# Side-chain changes in a minibinder against PCu(A)C

The target was the copper chaperone PCu(A)C from Sphingomonas, or possibly one domain of it.

Target sequence: MIRQLLLPALLVLAACGQQGSPDIELHNAWARPTVGQAPAAVYVTIDNKSGSDDRLTGAFSDHAAMAMVHQNEFIDGVSKMRMAGEINIPAGETIEMTPGGTHVMLEGLRAPLKPGDRFDLVLRFKESGDKTVKVTVMKPEGQ

The site comprised a target strand running from V78 to M83 and an adjoining surface that included R32, P39, H70, F74, H103, M105 and E107. The 87-residue minibinder laid its fourth strand alongside that target strand and its first helix across the adjoining surface.

Starting binder: MEPLFELKKEGLTAKAYLDKKENIWVFVINDEPPGRKVLIIVESETPEMGFDELYVVIDDILALVGITLSPEFRDEFFRRLREKLNQ

Co-folded model of the target and the binder:
């Protein structure tokens, strides 16, 4: 008498495709076109899908000499800008950068940004490390 | 207080002011018609604000409120701003 031991051979799932951390996801990175040596503002949506707070601590792009995060508030026709040291990205929240608000400023662009251009931006997070997103250059109305 | 510069063409007036003591820039832009007045106050908690920071904020706010400067007006405005920052 042979005992029927049906072992479900369903063990080894190839879930390795998620090696990239799901902690921070970057979406919808865009900028307006620039002219001459004008700086650029880049807007990114940051999703913190982790169970822990994180902090945005810096930015970098090979397309510019310098990248930095600025916080700005525009209320009733008044704009107040401050240098952001670090920006808190609360657990489970989405932070959307928008015109008149927080943005990444690029200085010393290697070439002016033209409609349809694409380039990499790296955002540095204290807990999640460096995250790369593709920036698309578009018109303000086409966002 | 007197503006650092004023640019006026065809119903549009732009004035720039700087309070160096408080490190505050003020831009006043009147669009006629429809007679809108935009006040842009830029305050920085860090040392002297440069051209690039002012450019981005002004460009951003004008786009947000829907004021379009002609290319010629825009170029002259930012040229004068850069010039005053270098004085």
């Amino acid at each position: 008498m042979i005992r029927q031991l049906l072992l479900p051979a369903l063990l080894v799932l190839a879930a390795c495709g998620q090696q990239g951390s799901p902690d921070i996801e970057l979406h919808n990175a865009w900028a307006r076109p620039t002219v001459g040596q004008a700086p650029a503002a880049v807007y990114v949506t940051i999703d913190n899908k982790s169970g822990s707070d994180d902090r945005l601590t810096g930015a970098f792009s090979d397309h510019a000499a310098m990248a930095m995060v600025h916080q700005n508030e525009f209320i009733d026709g008044v704009s107040k800008m401050r240098m952001a040291g670090e920006i808190n990205i609360p657990a489970g929240e989405t932070i959307e950068m928008t015109p008149g608000g927080t943005h990444v400023m690029l200085e010393g662009l290697r070439a002016p940004l033209k409609p349809g251009d694409r380039f990499d931006l790296v955002l540095r997070f204290k807990e999640s490390g460096d995250k790369t997103v593709k920036v698309t250059v578009m018109k303000p109305e086409g966002q | 207080m007197e503006p650092l510069f004023e640019l006026k063409k065809e119903g549009l007036t732009a004035k720039a002011y700087l309070d160096k003591k408080e490190n505050i820039w003020v831009f006043v832009i009147n669009d006629e018609p429809p007679g809108r007045k935009v006040l842009i106050i830029v305050e920085s908690e860090t040392p002297e604000m440069g051209f690039d920071e002012l450019y981005v904020v002004i460009d951003d706010i004008l786009a947000l409120v829907g004021i379009t400067l002609s290319p010629e007006f825009r170029d002259e405005f930012f040229r004068r701003l850069r010039e005053k920052l270098n004085q």

All structures and binding outcomes here were computed, and none was measured. Each mutant was built from and compared with the reference, the best design up to that point.

## 1. E45D/Y55E

For binding to the target, E45D/Y55E was predicted to be harmful. In the starting binder, loop residue E45 had rested against target R82, and helix residue Y55 against target A38 and P39. Replacing an aromatic ring with a carboxylate plausibly suited that nonpolar patch poorly, but the mutant could not be placed reliably, so its contacts were unknown.

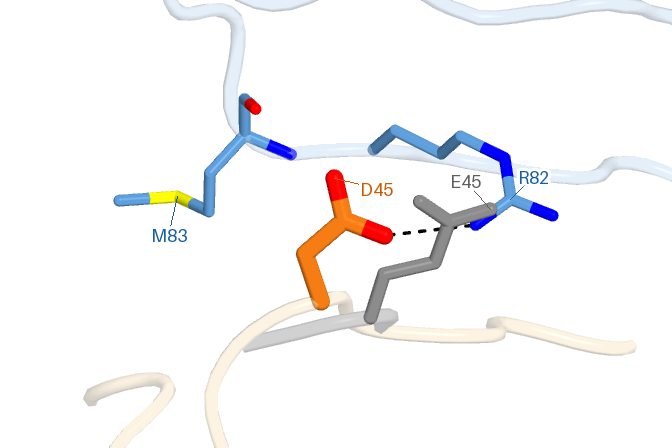
E45D near target R82 and M83, with the old side chain in gray, the new one in orange and target residues in blue. These views use one predicted model apiece and draw its polar contacts as dashes; a bond that most other predictions lack is treated as absent in the text.

## 2. D60W/I61V

The predicted effect of D60W/I61V was a decrease in binding. Binder D60 had formed a salt bridge with target R32 and hydrogen bonds to target Y43 and the G100 backbone, while its neighbour I61 touched target F74. No dependable complex emerged. Tryptophan may have been too bulky for that polar niche, or valine too short to reach F74.

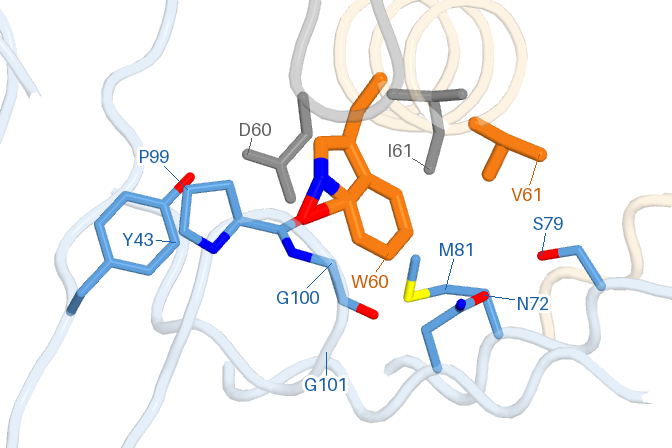
D60W/I61V with target Y43, N72, S79, M81 and P99 to G101.

## 3. E45D/D60S

With E45D/D60S in the binder, predicted binding stayed about where it was. Binder D45 only grazed target R82 and M83. S60 gave up the salt bridge but kept the hydrogen bond to target Y43, so a small polar residue apparently sufficed in this design. The tolerance of E45D here also cast suspicion on Y55E in mutant 1. The starting design remained the reference.

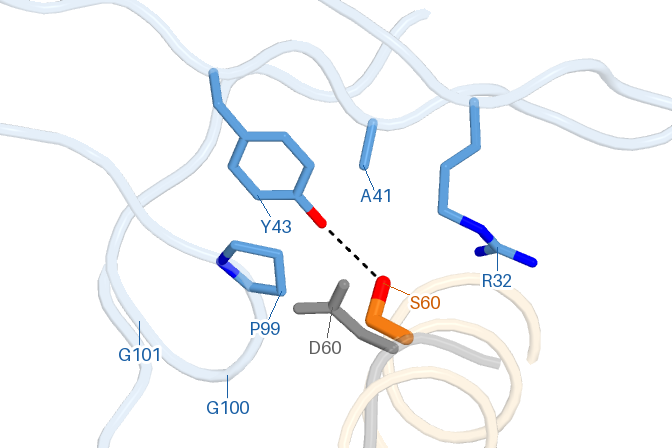
D60S with target R32, A41, Y43 and P99 to G101.

## 4. E45A/D52E

The computed verdict on E45A/D52E was that binding worsened. Binder D52 had lain against target P39 and the like-charged E107, and a longer acid might have aggravated that repulsion. Alanine also removed most of the binder side chain that had met target R82. The mutant's placement was too uncertain to test either idea.

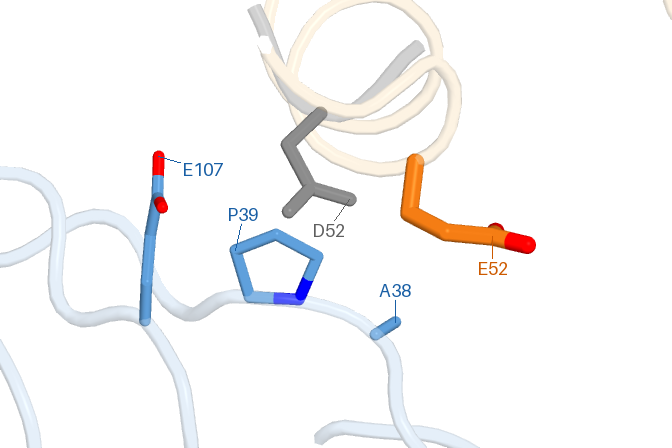
D52E beside target A38, P39 and E107.

## 5. E45A/R74K

The E45A/R74K mutant showed far better predicted binding. Neither A45 nor K74, in the binder's second helix, made a persistent target contact, so local chemistry did not explain the gain.

The interface shifted elsewhere. Binder L39 gained backbone hydrogen bonds to target G77 and S79 and took over the contact with target V78 from binder I41. Binder E53 no longer sat close to the like charge of target E107, and binder Y55 left target P39. Longer strand pairing and less repulsion could account for the result, though neither change could be credited alone. Both were carried forward in the new reference.

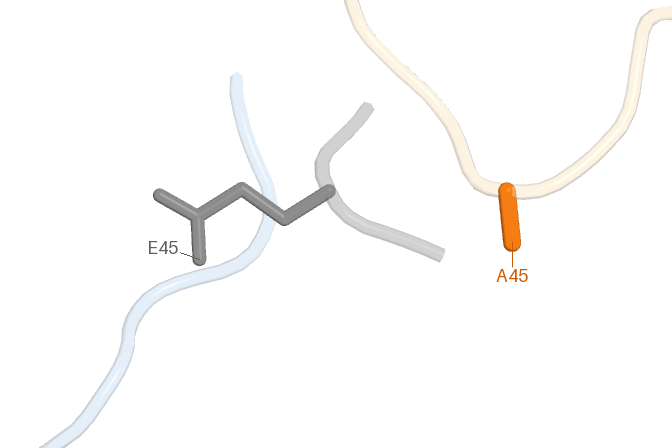
E45A, with the old binder laid onto the new pose and no target residue close enough to draw.

## 6. L39W/D52T

For target binding, L39W/D52T was predicted to be detrimental. Binder W39 preserved the strand hydrogen bonds and the contact with target V78, and T52 stayed on target P39 while shedding the charge near E107. However, binder M49 lost target M68, and binder E53 lost target M81 and its hydrogen bond to H103. These losses may have outweighed the relief of repulsion and a new contact between binder V57 and target H103.

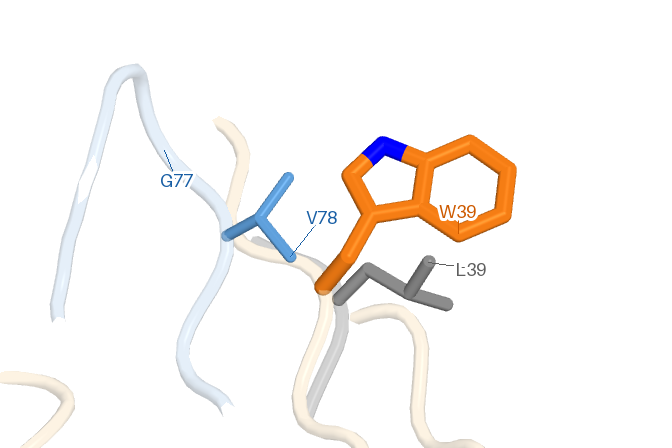
L39W beside target G77 and V78.

## 7. E53L/V57N

The predicted effect of E53L/V57N was an increase in binding. Binder E53 had hydrogen-bonded to target H70 and H103, whereas L53 made nonpolar contact with target H70 and M105. One helical turn along, N57 kept valine's contact with target M81 and added a hydrogen bond to H103. The pair thus seemed to preserve a polar partner for that histidine while offering leucine to the methionine. This mutant became the reference.

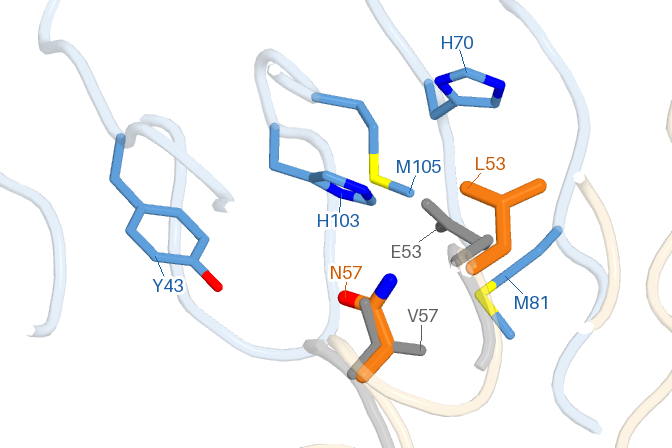
E53L/V57N among target Y43, H70, M81, H103 and M105.

## 8. L53E/L54F

With L53E/L54F, predicted binding held roughly steady. The restored binder E53 recovered its hydrogen bonds to target H70 and H103, and F54, like the leucine before it, only brushed target M81. Position 53 apparently accepted either polar or nonpolar interactions. This hinted that N57 had supplied the preceding gain, although L54F clouded the comparison. The reference was retained.

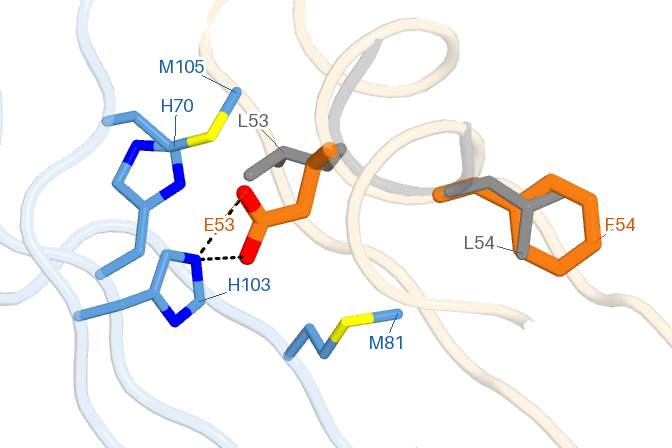
L53E/L54F with target H70, M81, H103 and M105.

## 9. L39F/D60L

The computed verdict on L39F/D60L was much weaker binding. Binder F39 retained the backbone pairing and the contact with target V78. L60 still touched target P99 but lost the salt bridge to R32. Unlike the serine tolerated earlier, leucine offered no polar group to this niche, making it the likelier cause.

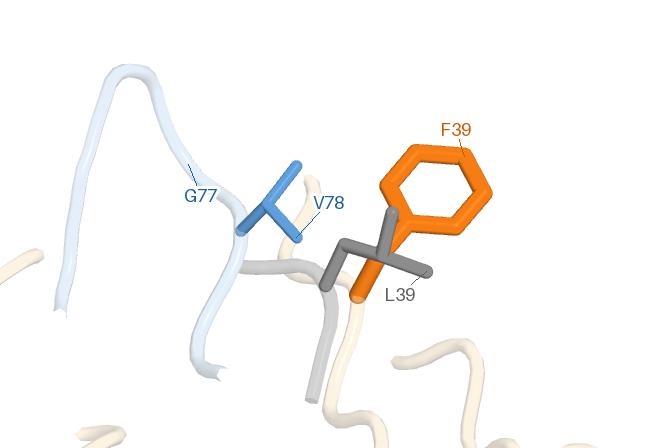
L39F beside target G77 and V78.

## 10. V56A/I61M

The V56A/I61M mutant showed far poorer predicted binding. Binder V56 had nestled among target P39, A41 and M105, and I61 against target F74, S79 and M81. No trustworthy arrangement was found for the mutant. Alanine may have left a gap, and flexible methionine may have fitted less well than branched isoleucine.

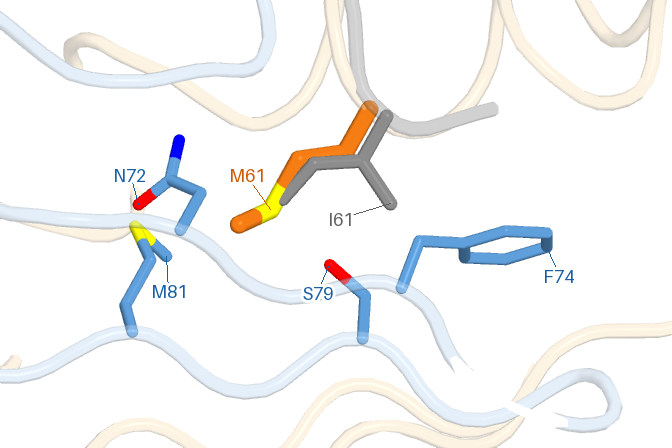
I61M with target N72, F74, S79 and M81.

## 11. I40L/D60R

For binding, I40L/D60R was predicted to be severely harmful. Binder I40 had touched target S79, and leucine was a fairly conservative replacement. D60R, by contrast, put a positive charge where the binder had paired with target R32. Repulsion was a reasonable inference, but the mutant's docking was unresolved.

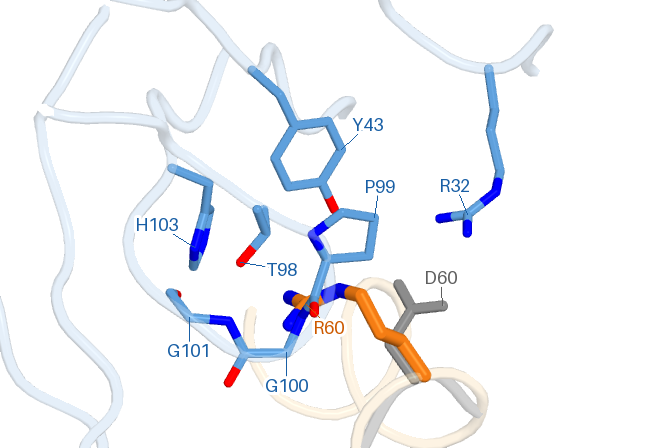
D60R, laid onto the earlier design's pose, near target R32, Y43, T98 to G101 and H103.

## 12. D60S/I61Y

The predicted effect of D60S/I61Y was a large decrease in binding, and the complex could not be modelled with confidence. Since the starting design had tolerated S60, tyrosine crowding the space beside target F74 and M81 was a plausible cause. The salt bridge to target R32 might also have mattered more in this reference.

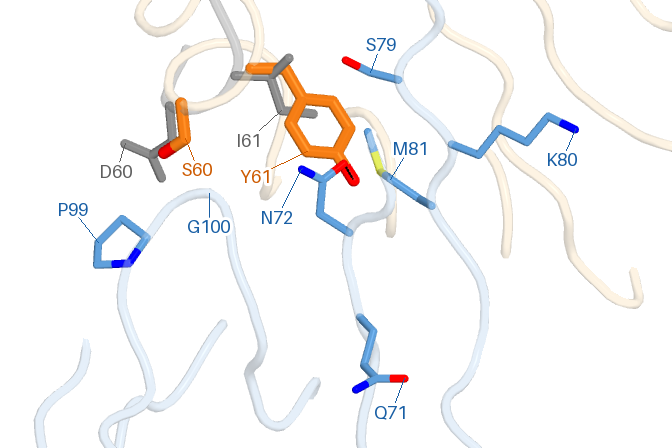
D60S/I61Y with target Q71, N72, S79 to M81, P99 and G100.

## 13. N57L/D60M

With N57L/D60M, predicted binding fell sharply. Binder L57 touched target M81 and H103 without hydrogen bonding, and M60 lay against target R32 and P99 without a salt bridge. Contacts also shifted along the strand, where binder E43 gained a salt bridge to target K80. Nonpolar contact seemed a poor substitute for the helix's polar interactions.

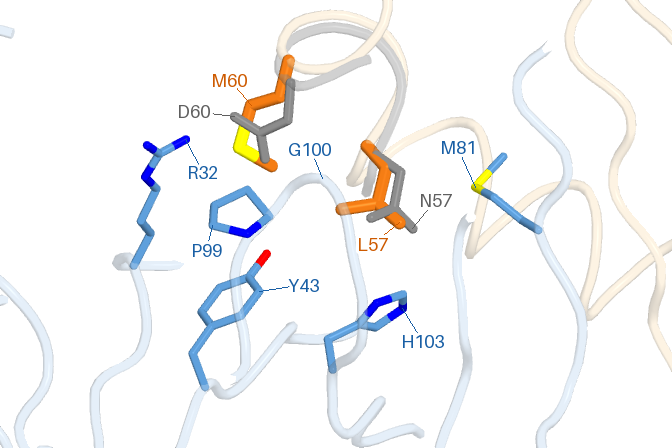
N57L/D60M among target R32, Y43, M81, P99, G100 and H103.

## 14. L39E/I40M

The computed verdict on L39E/I40M was essentially unchanged binding. Binder E39 kept the backbone hydrogen bonds to target G77 and S79 and still touched V78, while position 40 traded target S79 for M81. This stretch probably tolerated the changes because its pairing ran through the main chain. Neither was carried forward.

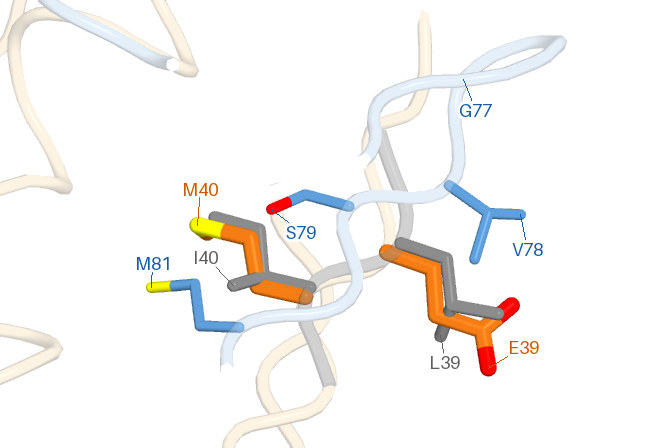
L39E/I40M alongside target G77, V78, S79 and M81.

## 15. D52A/I61N

The D52A/I61N mutant showed much poorer predicted binding. Binder A52 removed the like charge and touched target P39, M105 and E107. N61 hydrogen-bonded to target N72 and S79 but abandoned F74 and M81, and binder V56 lost target M105. The new hydrogen bonds apparently did not repay the lost hydrophobic contact.

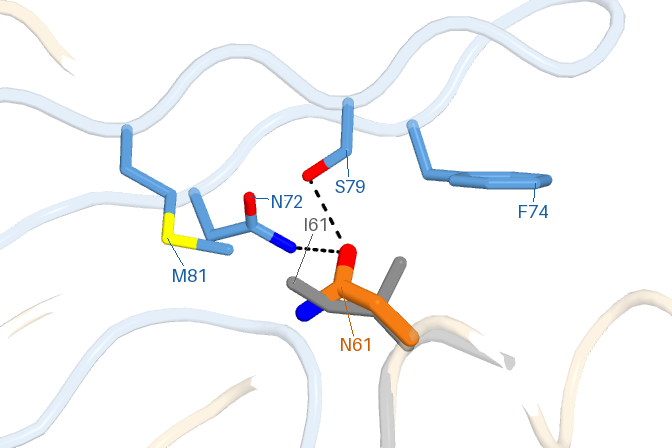
I61N with target N72, F74, S79 and M81.

## 16. I41Q/V56Y

For target binding, I41Q/V56Y was predicted to be very harmful. Binder Q41 kept its backbone bonds to target S79 and M81 but lost contact with K80. Y56 reached only target P39, leaving A41 and M105. The ring was probably too large for valine's recess, although the strand change could have contributed.

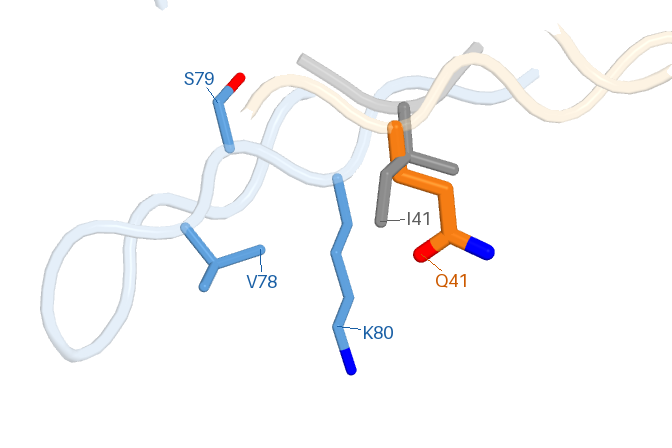
I41Q beside target V78, S79 and K80.

## 17. L53K/D60K

The predicted effect of L53K/D60K was a steep decrease in binding. The binder adopted a different pose, with K53 moving from target H70 and M105 to M68, and K60 leaving target R32 for a salt bridge with E107. Repulsion from R32 may have displaced the helix, and the new ion pair did not rescue it.

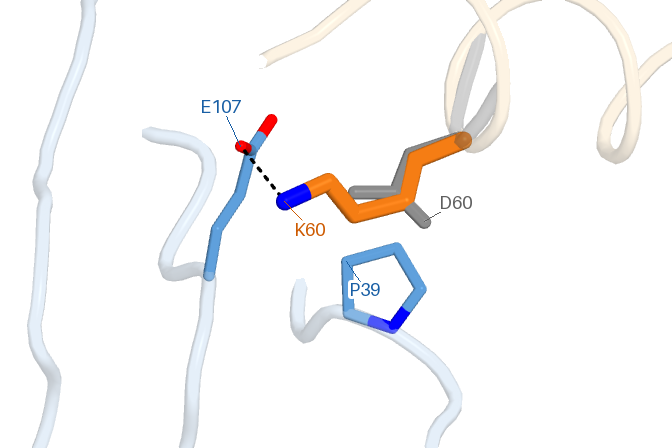
D60K with target P39 and E107, the old binder laid onto the new pose.

## 18. M49N/N57Q

With M49N/N57Q, predicted binding went down. Binder N49 exchanged methionine's contact with target M68 for a hydrogen bond to E107. The longer Q57 hydrogen-bonded to target Y43 and the G100 backbone instead of H103, and binder V56 lost target M105. Once more, new polar contacts seemed not to offset lost nonpolar ones.

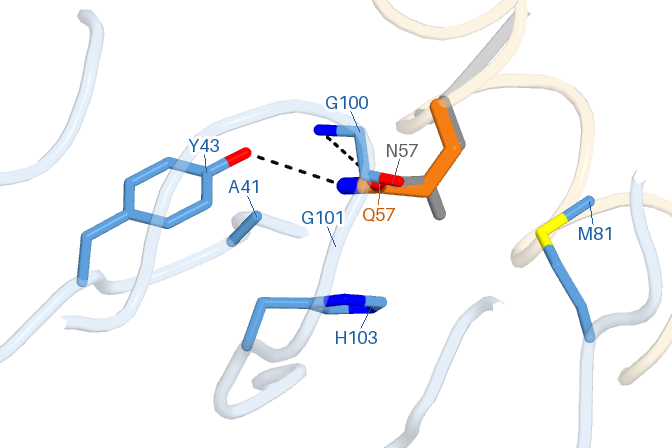
N57Q among target A41, Y43, M81, G100, G101 and H103.

## The final design

The best design was mutant 7, carrying E45A/E53L/V57N/R74K. Its interface was modelled with confidence, and its predicted binding was far better than that of the start.

Final binder: MEPLFELKKEGLTAKAYLDKKENIWVFVINDEPPGRKVLIIVESATPEMGFDLLYVNIDDILALVGITLSPEFKDEFFRRLREKLNQ

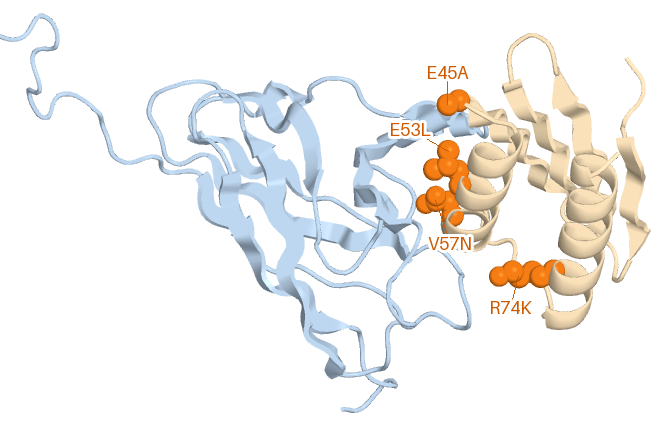
The final complex, with the target in pale blue, the binder in pale orange and side chains that differ from the start as orange spheres.

## What the target wanted

Because the changes came in pairs, individual preferences remained inferences. The predictions favored a binder strand whose residues 39, 41 and 43 paired through the backbone with target G77, S79 and M81. Leucine or glutamate served at binder position 39, while aromatic residues there brought no evident benefit.

On the helix, they favored well-fitted nonpolar side chains: M49 against target M68, V56 among target P39, A41 and M105, and I61 against target F74 and M81, with binder L64 and V65 also covering F74. Binder position 53 accepted leucine or glutamate. The preferred polar partners were binder N57 for target H103 and binder D60 for target R32, although serine at 60 was tolerated in the starting design.

The predictions argued against positive or bulky nonpolar residues at binder position 60, against shrinking or enlarging V56, against replacing I61, and against trading hydrophobic contact for extra hydrogen bonds. Although binder D52 sat near target E107, no mutant that replaced it improved predicted binding.